# Substitutions in a nanobody against a peptidylprolyl isomerase

The target is a eukaryotic peptidylprolyl isomerase.

Target sequence: MLSSLRSSRALQSTLVQCFKSRAASQQAAMGVTVETINGQNGDQATYPKKGQTVSVHYTGTLTDGTKFDSSRDRGKPFQFKIGAGEVIKGWDEGVAQMSLGQRATLTCSPDYAYGKKGHPGVIPPNSTLKFDVELLGMK

Starting nanobody (both chains are numbered sequentially): EVQLVESGGGLVQPGRSLTLSCAASGSDVDFSGEGWYRQAPGKQRELVAAIVLGNIHYADSVKGRFTISRDNAKNSIYLQMNSLRPEDTALYYCARFHLLRVGSDYWGQGTQVTVSS

Folding the sequences together gives this model.
């Protein structure tokens, strides 16, 4: 019989295959997607565990390419406790899928980012956000 | 923890100018941006001006009249308010925020600006 239940990433990939046709305009898939940049796959062995403090560099952009934030411009890695709700949901889930040394684009749907409110003057309402993230360490 | 203290508010006549200052003290925390917000009686708090990664954002209602600036040595930001109008009357708040961290915004106590004949 056919599978109807949506699980994590594997199901999302399957749904994309089934419905990847039309209208898949410029909207990100619901949730967060993680796509490695330039083959920088990391060690594919060491992944963050809930409660660890991870260290990353990132550059955040709107879908039109407008940069809204970057740890690289500040010259200082960003640290947060993963899985603890300290950051937007797309990061808690997306960075957890990255291995040490990986560099990836995280594409976060609005409900995994700032939702309907956005952030006044900087992130418009209902914005899909893209982040170029490099996982530098965890402890 | 960071503490933000605004100053420079007051009562002024329409068409005049004021400069607001916001001094930050305490332990620095990582932040994406900083800026000025205001809240008039009975209204929602709204953005006035912000600096994020050196990029400056202004509310449409203040463009051309207000200028935000930062003095890194004094860990302070300023809001130069020219050509003030009665609708600029509000409690003005300084803020620091991180665009990724949930619930990590820091706010000052506010300084009152009243524009009245």
């Amino acid at each position: 019989m056919l599978s109807s239940l949506r699980s994590s990433r594997a199901l999302q990939s399957t749904l994309v295959q089934c419905f990847k046709s039309r209208a898949a305009s410029q909207q990100a898939a619901m949730g967060v997607t993680v796509e490695t940049i330039n083959g920088q796959n990391g060690d594919q062995a060491t992944y963050p565990k809930k409660g660890q403090t991870v260290s990353v560099h990132y550059t955040g952009t709107l879908t039109d390419g407008t940069k809204f934030d970057s740890s690289r411009d500040r010259g200082k890695p960003f640290q947060f406790k993963i899985g603890a709700g300290e950051v937007i949901k797309g990061w808690d889930e997306g960075v957890a899928q990255m291995s040490l040394g990986q560099r990836a684009t995280l594409t976060c749907s609005p409900d995994y980012a700032y939702g309907k409110k956005g952030h006044p003057g900087v992130i418009p309402p209902n914005s899909t956000l893209k982040f170029d993230v490099e996982l530098l360490g965890m402890k | 923890e960071v503490q933000l203290v605004e100053s420079g508010g007051g009562l002024v006549q329409p068409g005049r100018s004021l400069t607001l200052s916001c001094a930050a003290s305490g332990s620095d925390v990582d932040f994406s941006g900083e800026g000025w917000y205001r809240q008039a009686p009975g209204k929602q708090r709204e953005l006035v001006a912000a600096i994020v990664l050196g990029n400056i954002h202004y509310a449409d209602s203040v463009k051309g009249r207000f200028t935000i600036s930062r003095d890194n040595a004094k860990n302070s930001i300023y809001l130069q308010m020219n050509s003030l109008r009665p609708e600029d009357t509000a409690l003005y708040y300084c803020a620091r925020f991180h665009l990724l961290r949930v619930g990590s915004d820091y706010w000052g106590q506010g300084t009152q600006v009243t524009v009245s004949s």

Every structure and every change in binding described here comes from prediction, not measurement.

## Step 1

Q: What does p.Leu53Ile + p.Arg101Lys do to the starting nanobody?

A: Binding is predicted to stay about the same. Ile53 trades target Lys67 for Asp73, while Lys101 keeps target Phe78 but loses arginine's hydrogen bond to the Gln79 backbone. The start remains the parent sequence, the best design so far, which only an improvement replaces.

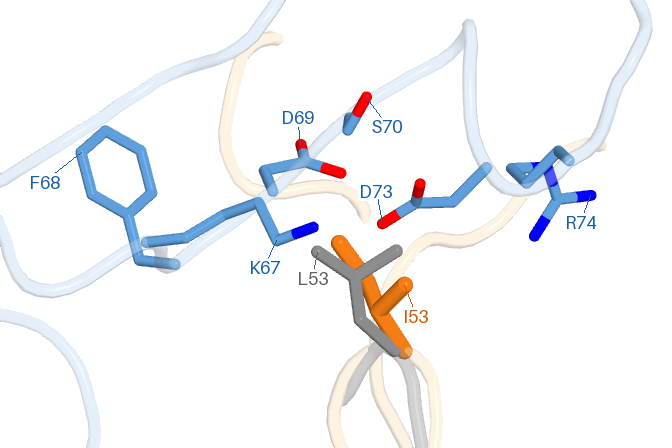
p.Leu53Ile near target Lys67, Asp69 and Asp73, with the old side chain gray, the new one orange and target residues blue. In every panel, a dashed line is a polar contact in that particular model; only those that persist from model to model count as bonds in the text.

## Step 2

Q: How does p.His98Phe + p.Leu99Trp fare in CDR3?

A: It is predicted to impair binding. Residue 98 still touches target Phe78. Trp99 adds a hydrogen bond to target Asp69 but leaves Val122, and binder Ser32 loses its own bond to Asp69. The bulky indole may displace its neighbors.

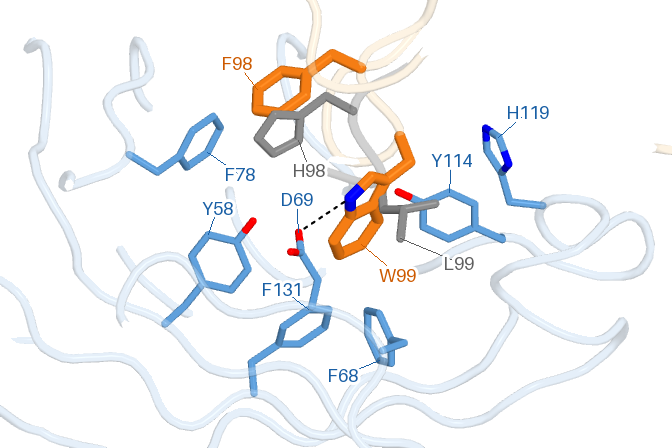
p.His98Phe + p.Leu99Trp among target Phe68, Asp69, Phe78 and Tyr114.

## Step 3

Q: What follows from p.Ser32His + p.Leu99Lys?

A: A much weaker binder is expected. In the parent sequence, Ser32 hydrogen-bonds to target Asp69, and Leu99 nestles among target Phe68, Asp69, His119 and Val122. Burying a charge there may be costly, but the variant cannot be placed reliably, so its contacts are unknown.

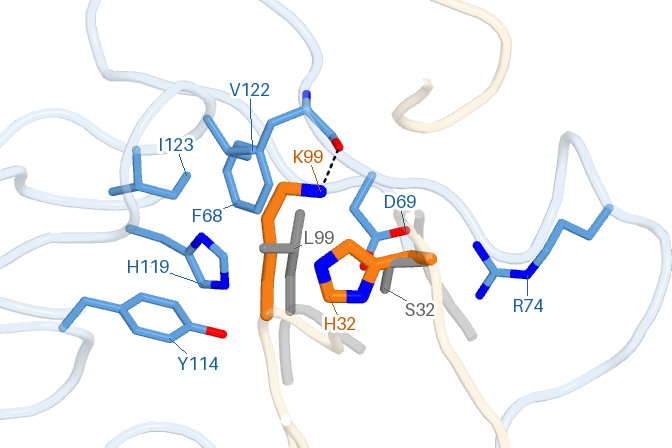
p.Ser32His + p.Leu99Lys with target Phe68, Asp69, His119 and Val122.

## Step 4

Q: What is the effect of p.Phe31Arg + p.His57Arg?

A: The pair is computed to be favorable and enters the parent sequence. In CDR1, residue 31 still only grazes target Arg74. In CDR2, Arg57 keeps histidine's hydrogen bond to the target Gly121 backbone. The gains lie elsewhere, suggesting an indirect effect: binder Tyr37 meets target Pro120, and binder Asp105 hydrogen-bonds to target His119.

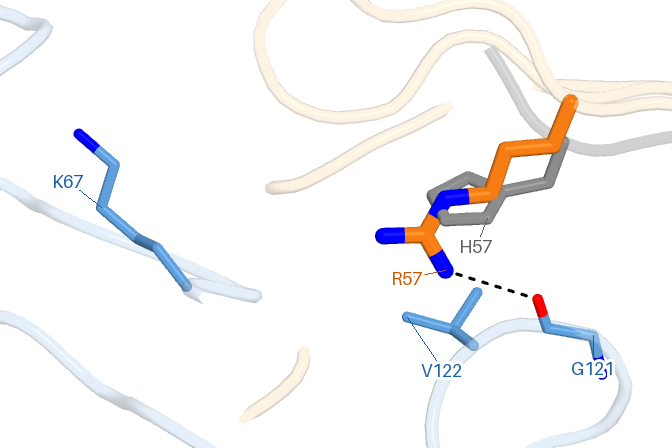
p.His57Arg beside target Lys67, Gly121 and Val122.

## Step 5

Q: How does CDR3 respond to p.Arg101Tyr + p.Val102Pro?

A: Binding is predicted to be impaired. Tyr101 keeps arginine's contacts and adds target Glu86 and Val87. Pro102 moves from those two residues to target Ile88 and Tyr114, losing valine's backbone hydrogen bond with Glu86. Proline has no amide hydrogen to donate, which may contribute.

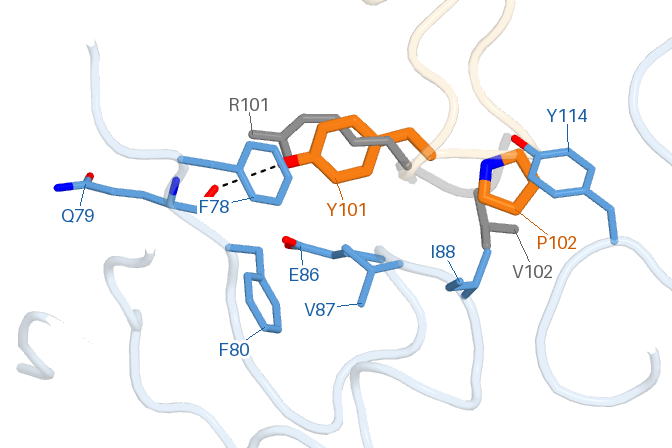
p.Arg101Tyr + p.Val102Pro near target Phe78, Glu86, Val87 and Ile88.

## Step 6

Q: What happens with p.Leu99Phe + p.Leu100Phe?

A: This is computed to be strongly unfavorable, and no trustworthy structure emerges. The original Leu100 occupies a pocket of target Tyr58, Phe78, Ile88, Trp91 and Phe131, with Leu99 alongside. Two rigid rings may be too large here despite being hydrophobic.

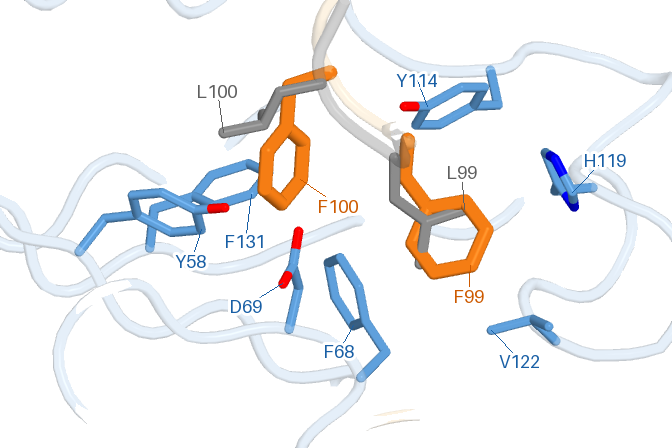
p.Leu99Phe + p.Leu100Phe with target Tyr58, Phe68, Tyr114 and Phe131.

## Step 7

Q: What does p.Val52Asp do in CDR2?

A: Predicted binding is essentially unchanged, and valine stays. It only brushes target Phe68 and Val122, while aspartate finds no lasting partner, so little seems to depend on this side chain.

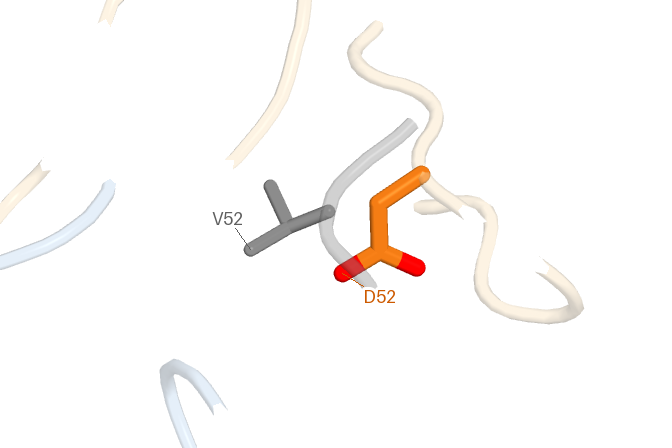
p.Val52Asp, with the old binder overlaid on the new pose and no target residue near enough to draw.

## Step 8

Q: How does p.Asp30Tyr + p.Leu99His compare with the parent sequence?

A: It is expected to be a far weaker binder. Residue 30 touches target Phe78 either way. His99 adds contacts, including a hydrogen bond to the target Phe68 backbone, while binder Ser32 loses its bond to target Asp69. The additions may not repay burying a polar ring in largely hydrophobic surroundings.

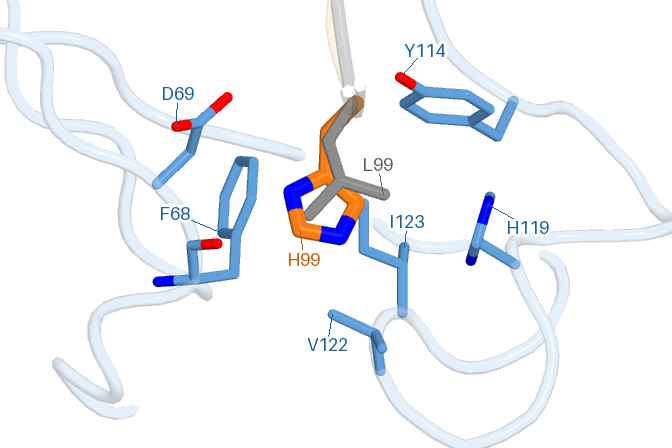
p.Leu99His among target Phe68, Tyr114, Val122 and Ile123.

## Step 9

Q: What comes of p.Arg31Tyr + p.Val102Leu?

A: The pair is computed to be neutral and is not kept. Residue 31 remains at the fringe of target Arg74. Leu102 preserves the backbone hydrogen bond with target Glu86 and the contact with Val87, and reaches Ile88 without evident benefit.

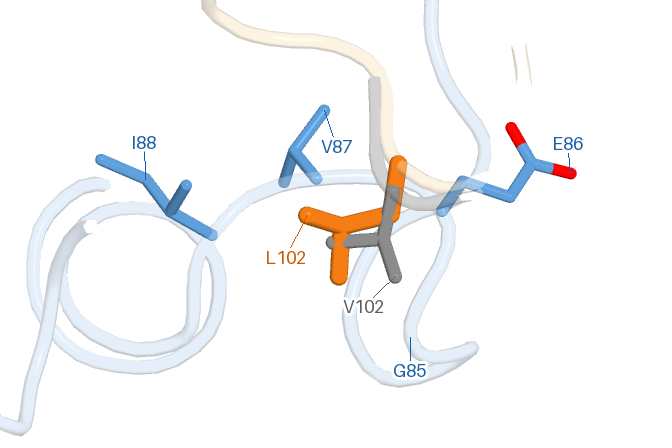
p.Val102Leu beside target Glu86, Val87 and Ile88.

## Step 10

Q: What does p.Gly54Ser do in CDR2?

A: It is predicted to improve binding and is carried forward. Neither residue holds a steady contact with the target, but binder Arg57 gains a hydrogen bond to the target Val122 backbone. Serine is less flexible than glycine and may steady the loop.

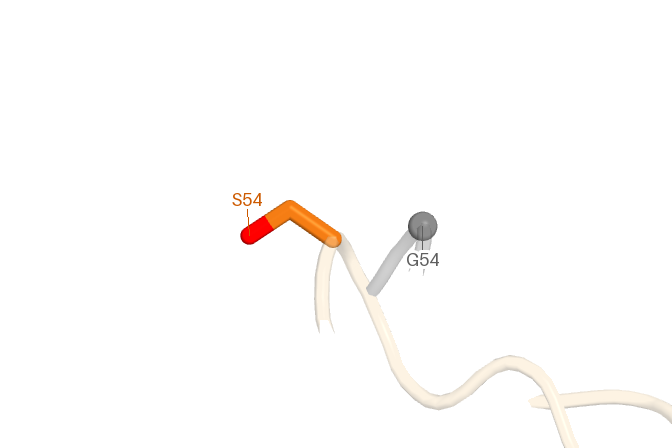
p.Gly54Ser, with no target residue close enough to show.

## Step 11

Q: How does p.Arg31Phe + p.Arg57Tyr fare?

A: The expected result is a weaker binder. Residue 31 stays peripheral. Tyr57 rests against target Gly121 and Val122 without arginine's hydrogen bonds to their backbone, and binder Tyr37, Phe97 and Asp105 lose contacts with the same target loop. A looser hold there may explain the result.

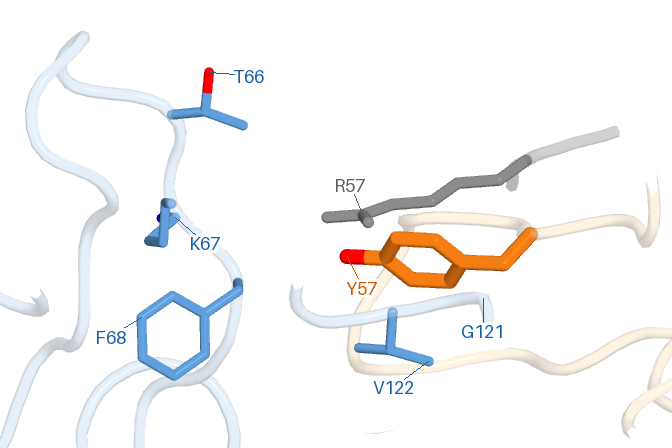
p.Arg57Tyr near target Lys67, Gly121 and Val122.

## Step 12

Q: What follows from p.Leu53Asp + p.Ser104Gly?

A: Binding is predicted to improve, and both substitutions join the parent sequence. Leu53 lies against target Phe68 and Asp69, whereas Asp53 forms a salt bridge with target Arg74 and hydrogen-bonds to the Ser70 backbone. These may outweigh repulsion from target Asp69 and Asp73. Residue 104 has no stable partner in either form, but binder Arg101 gains a salt bridge with target Glu86, so glycine could also help by letting CDR3 adjust.

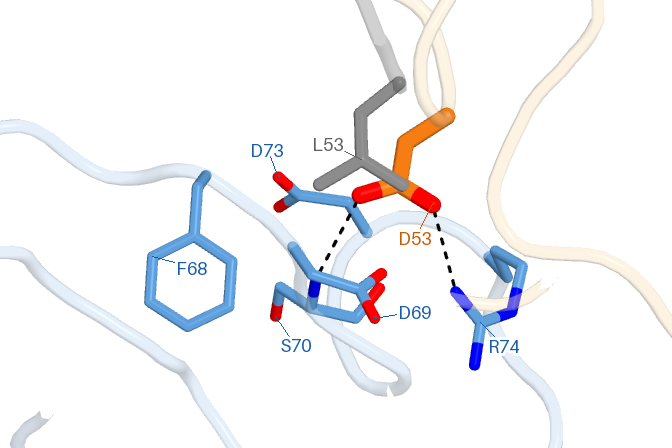
p.Leu53Asp among target Asp69, Ser70, Asp73 and Arg74.

## Step 13

Q: What is the effect of p.Val29Leu + p.Arg57Asn?

A: It is computed to be unfavorable. Leu29 gains only a glancing contact with target Lys76. Asn57 still hydrogen-bonds to the target Gly121 backbone but no longer touches Val122, perhaps because it lacks arginine's reach.

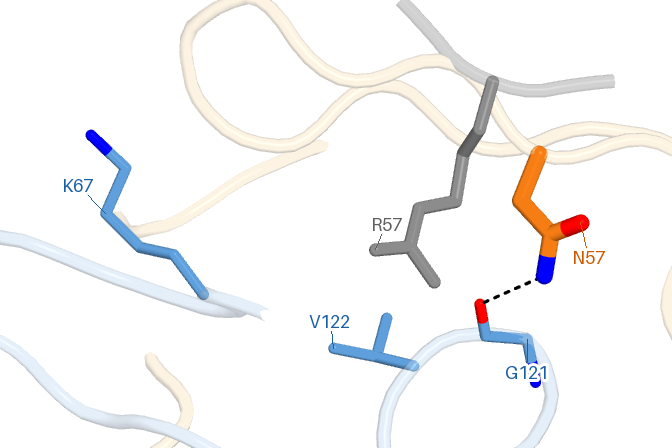
p.Arg57Asn beside target Lys67, Gly121 and Val122.

## Step 14

Q: What happens with p.Arg57His + p.Asp105Val?

A: Together they are predicted to impair binding. His57 keeps the bond to target Gly121 but loses Val122, and nonpolar Val105 cannot replace aspartate's hydrogen bond to target His119. Either loss could matter.

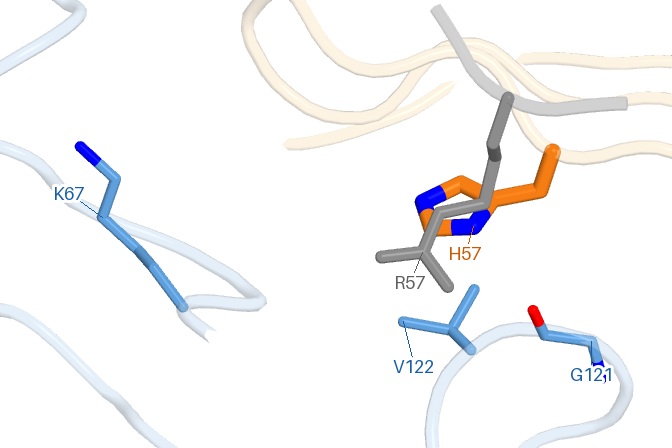
p.Arg57His near target Lys67, Gly121 and Val122.

## Step 15

Q: What comes of p.Asp53Glu + p.Phe97Asn?

A: This variant is expected to be a weaker binder. Glu53 loses the salt bridge to target Arg74 yet stays near acidic Asp69 and Asp73, possibly leaving repulsion uncompensated. The smaller, polar Asn97 keeps target His119 but gives up Val122.

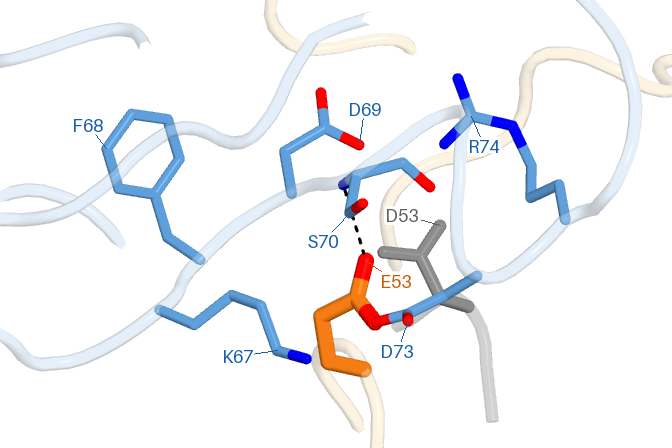
p.Asp53Glu among target Phe68, Asp69, Asp73 and Arg74.

## Step 16

Q: How does p.Val29Leu + p.Arg101Tyr compare with the parent sequence?

A: The combination is computed to be unfavorable. Residue 29 makes no lasting contact. Tyr101 retains target Phe78 and Gln79 and adds Val87, but forfeits the salt bridge with Glu86, a plausible cost of removing the charge.

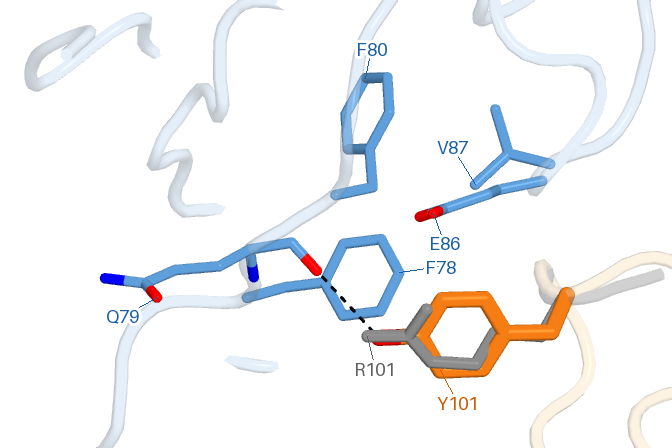
p.Arg101Tyr beside target Phe78, Gln79, Glu86 and Val87.

## Step 17

Q: What does p.Asn55Leu + p.Leu99Trp do?

A: It is predicted to impair binding greatly. Residue 55 remains marginal, near target Lys67. Trp99 hydrogen-bonds to target Asp69 but leaves Phe68, while binder Phe97 and His98 lose target Val122 and Phe78, respectively. As in step 2, crowding is a likely factor.

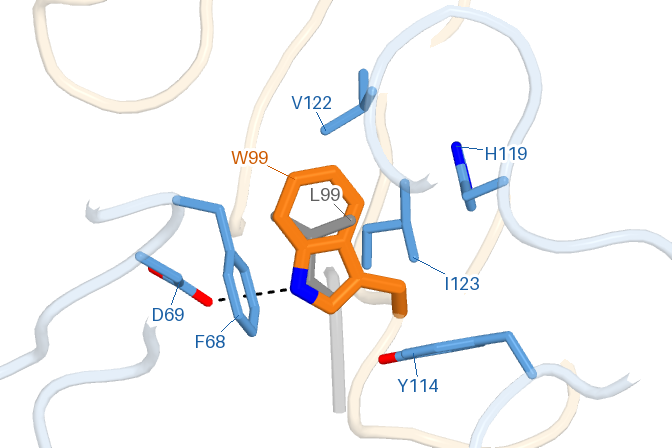
p.Leu99Trp among target Phe68, Asp69, Tyr114 and Val122.

## What this target wants from a binder

The best design comes from step 12 and carries p.Phe31Arg + p.Leu53Asp + p.Gly54Ser + p.His57Arg + p.Ser104Gly. It is expected to be a far stronger binder than the start, and its interface is modelled with confidence.

Final sequence: EVQLVESGGGLVQPGRSLTLSCAASGSDVDRSGEGWYRQAPGKQRELVAAIVDSNIRYADSVKGRFTISRDNAKNSIYLQMNSLRPEDTALYYCARFHLLRVGGDYWGQGTQVTVSS

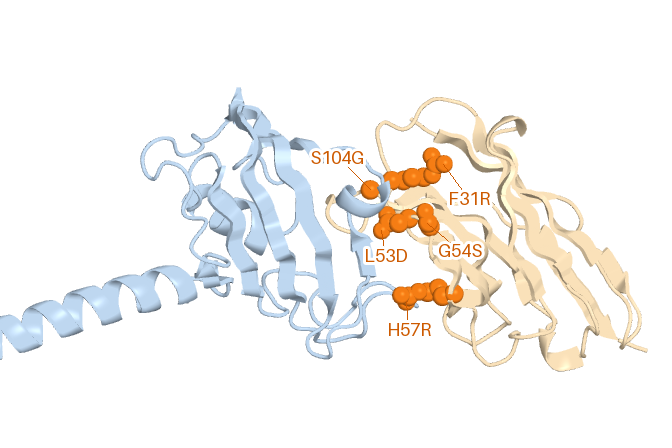
The final complex, with the target pale blue, the binder pale orange and side chains that differ from the start as orange spheres.

At the center of the interface, the predictions favor medium-sized aliphatic side chains: binder Leu100 in the target's aromatic pocket, and Leu99 against target Phe68, His119 and Val122. Every variant with an aromatic, polar or charged residue at 99 fares worse, though each carries a second substitution. Binder position 101 appears to suit arginine, which reaches target Glu86, while 102 accepts valine or leucine, both preserving the backbone bond to that glutamate.

Around this core, the predictions favor holding the target's His119 to Val122 loop with the binder's long hydrogen-bond donor Arg57, aromatic Tyr37 and Phe97, and acceptor Asp105. They also favor a short acid at binder position 53, facing target Arg74, and serine at 54. Only Ser54 has a benefit shown in isolation; the other preferences are inferred from contacts and paired substitutions.

The predictions argue against bulk or polarity at binder position 99, proline at 102, and substitutions that give up the salt bridges or loosen the hold on that target loop.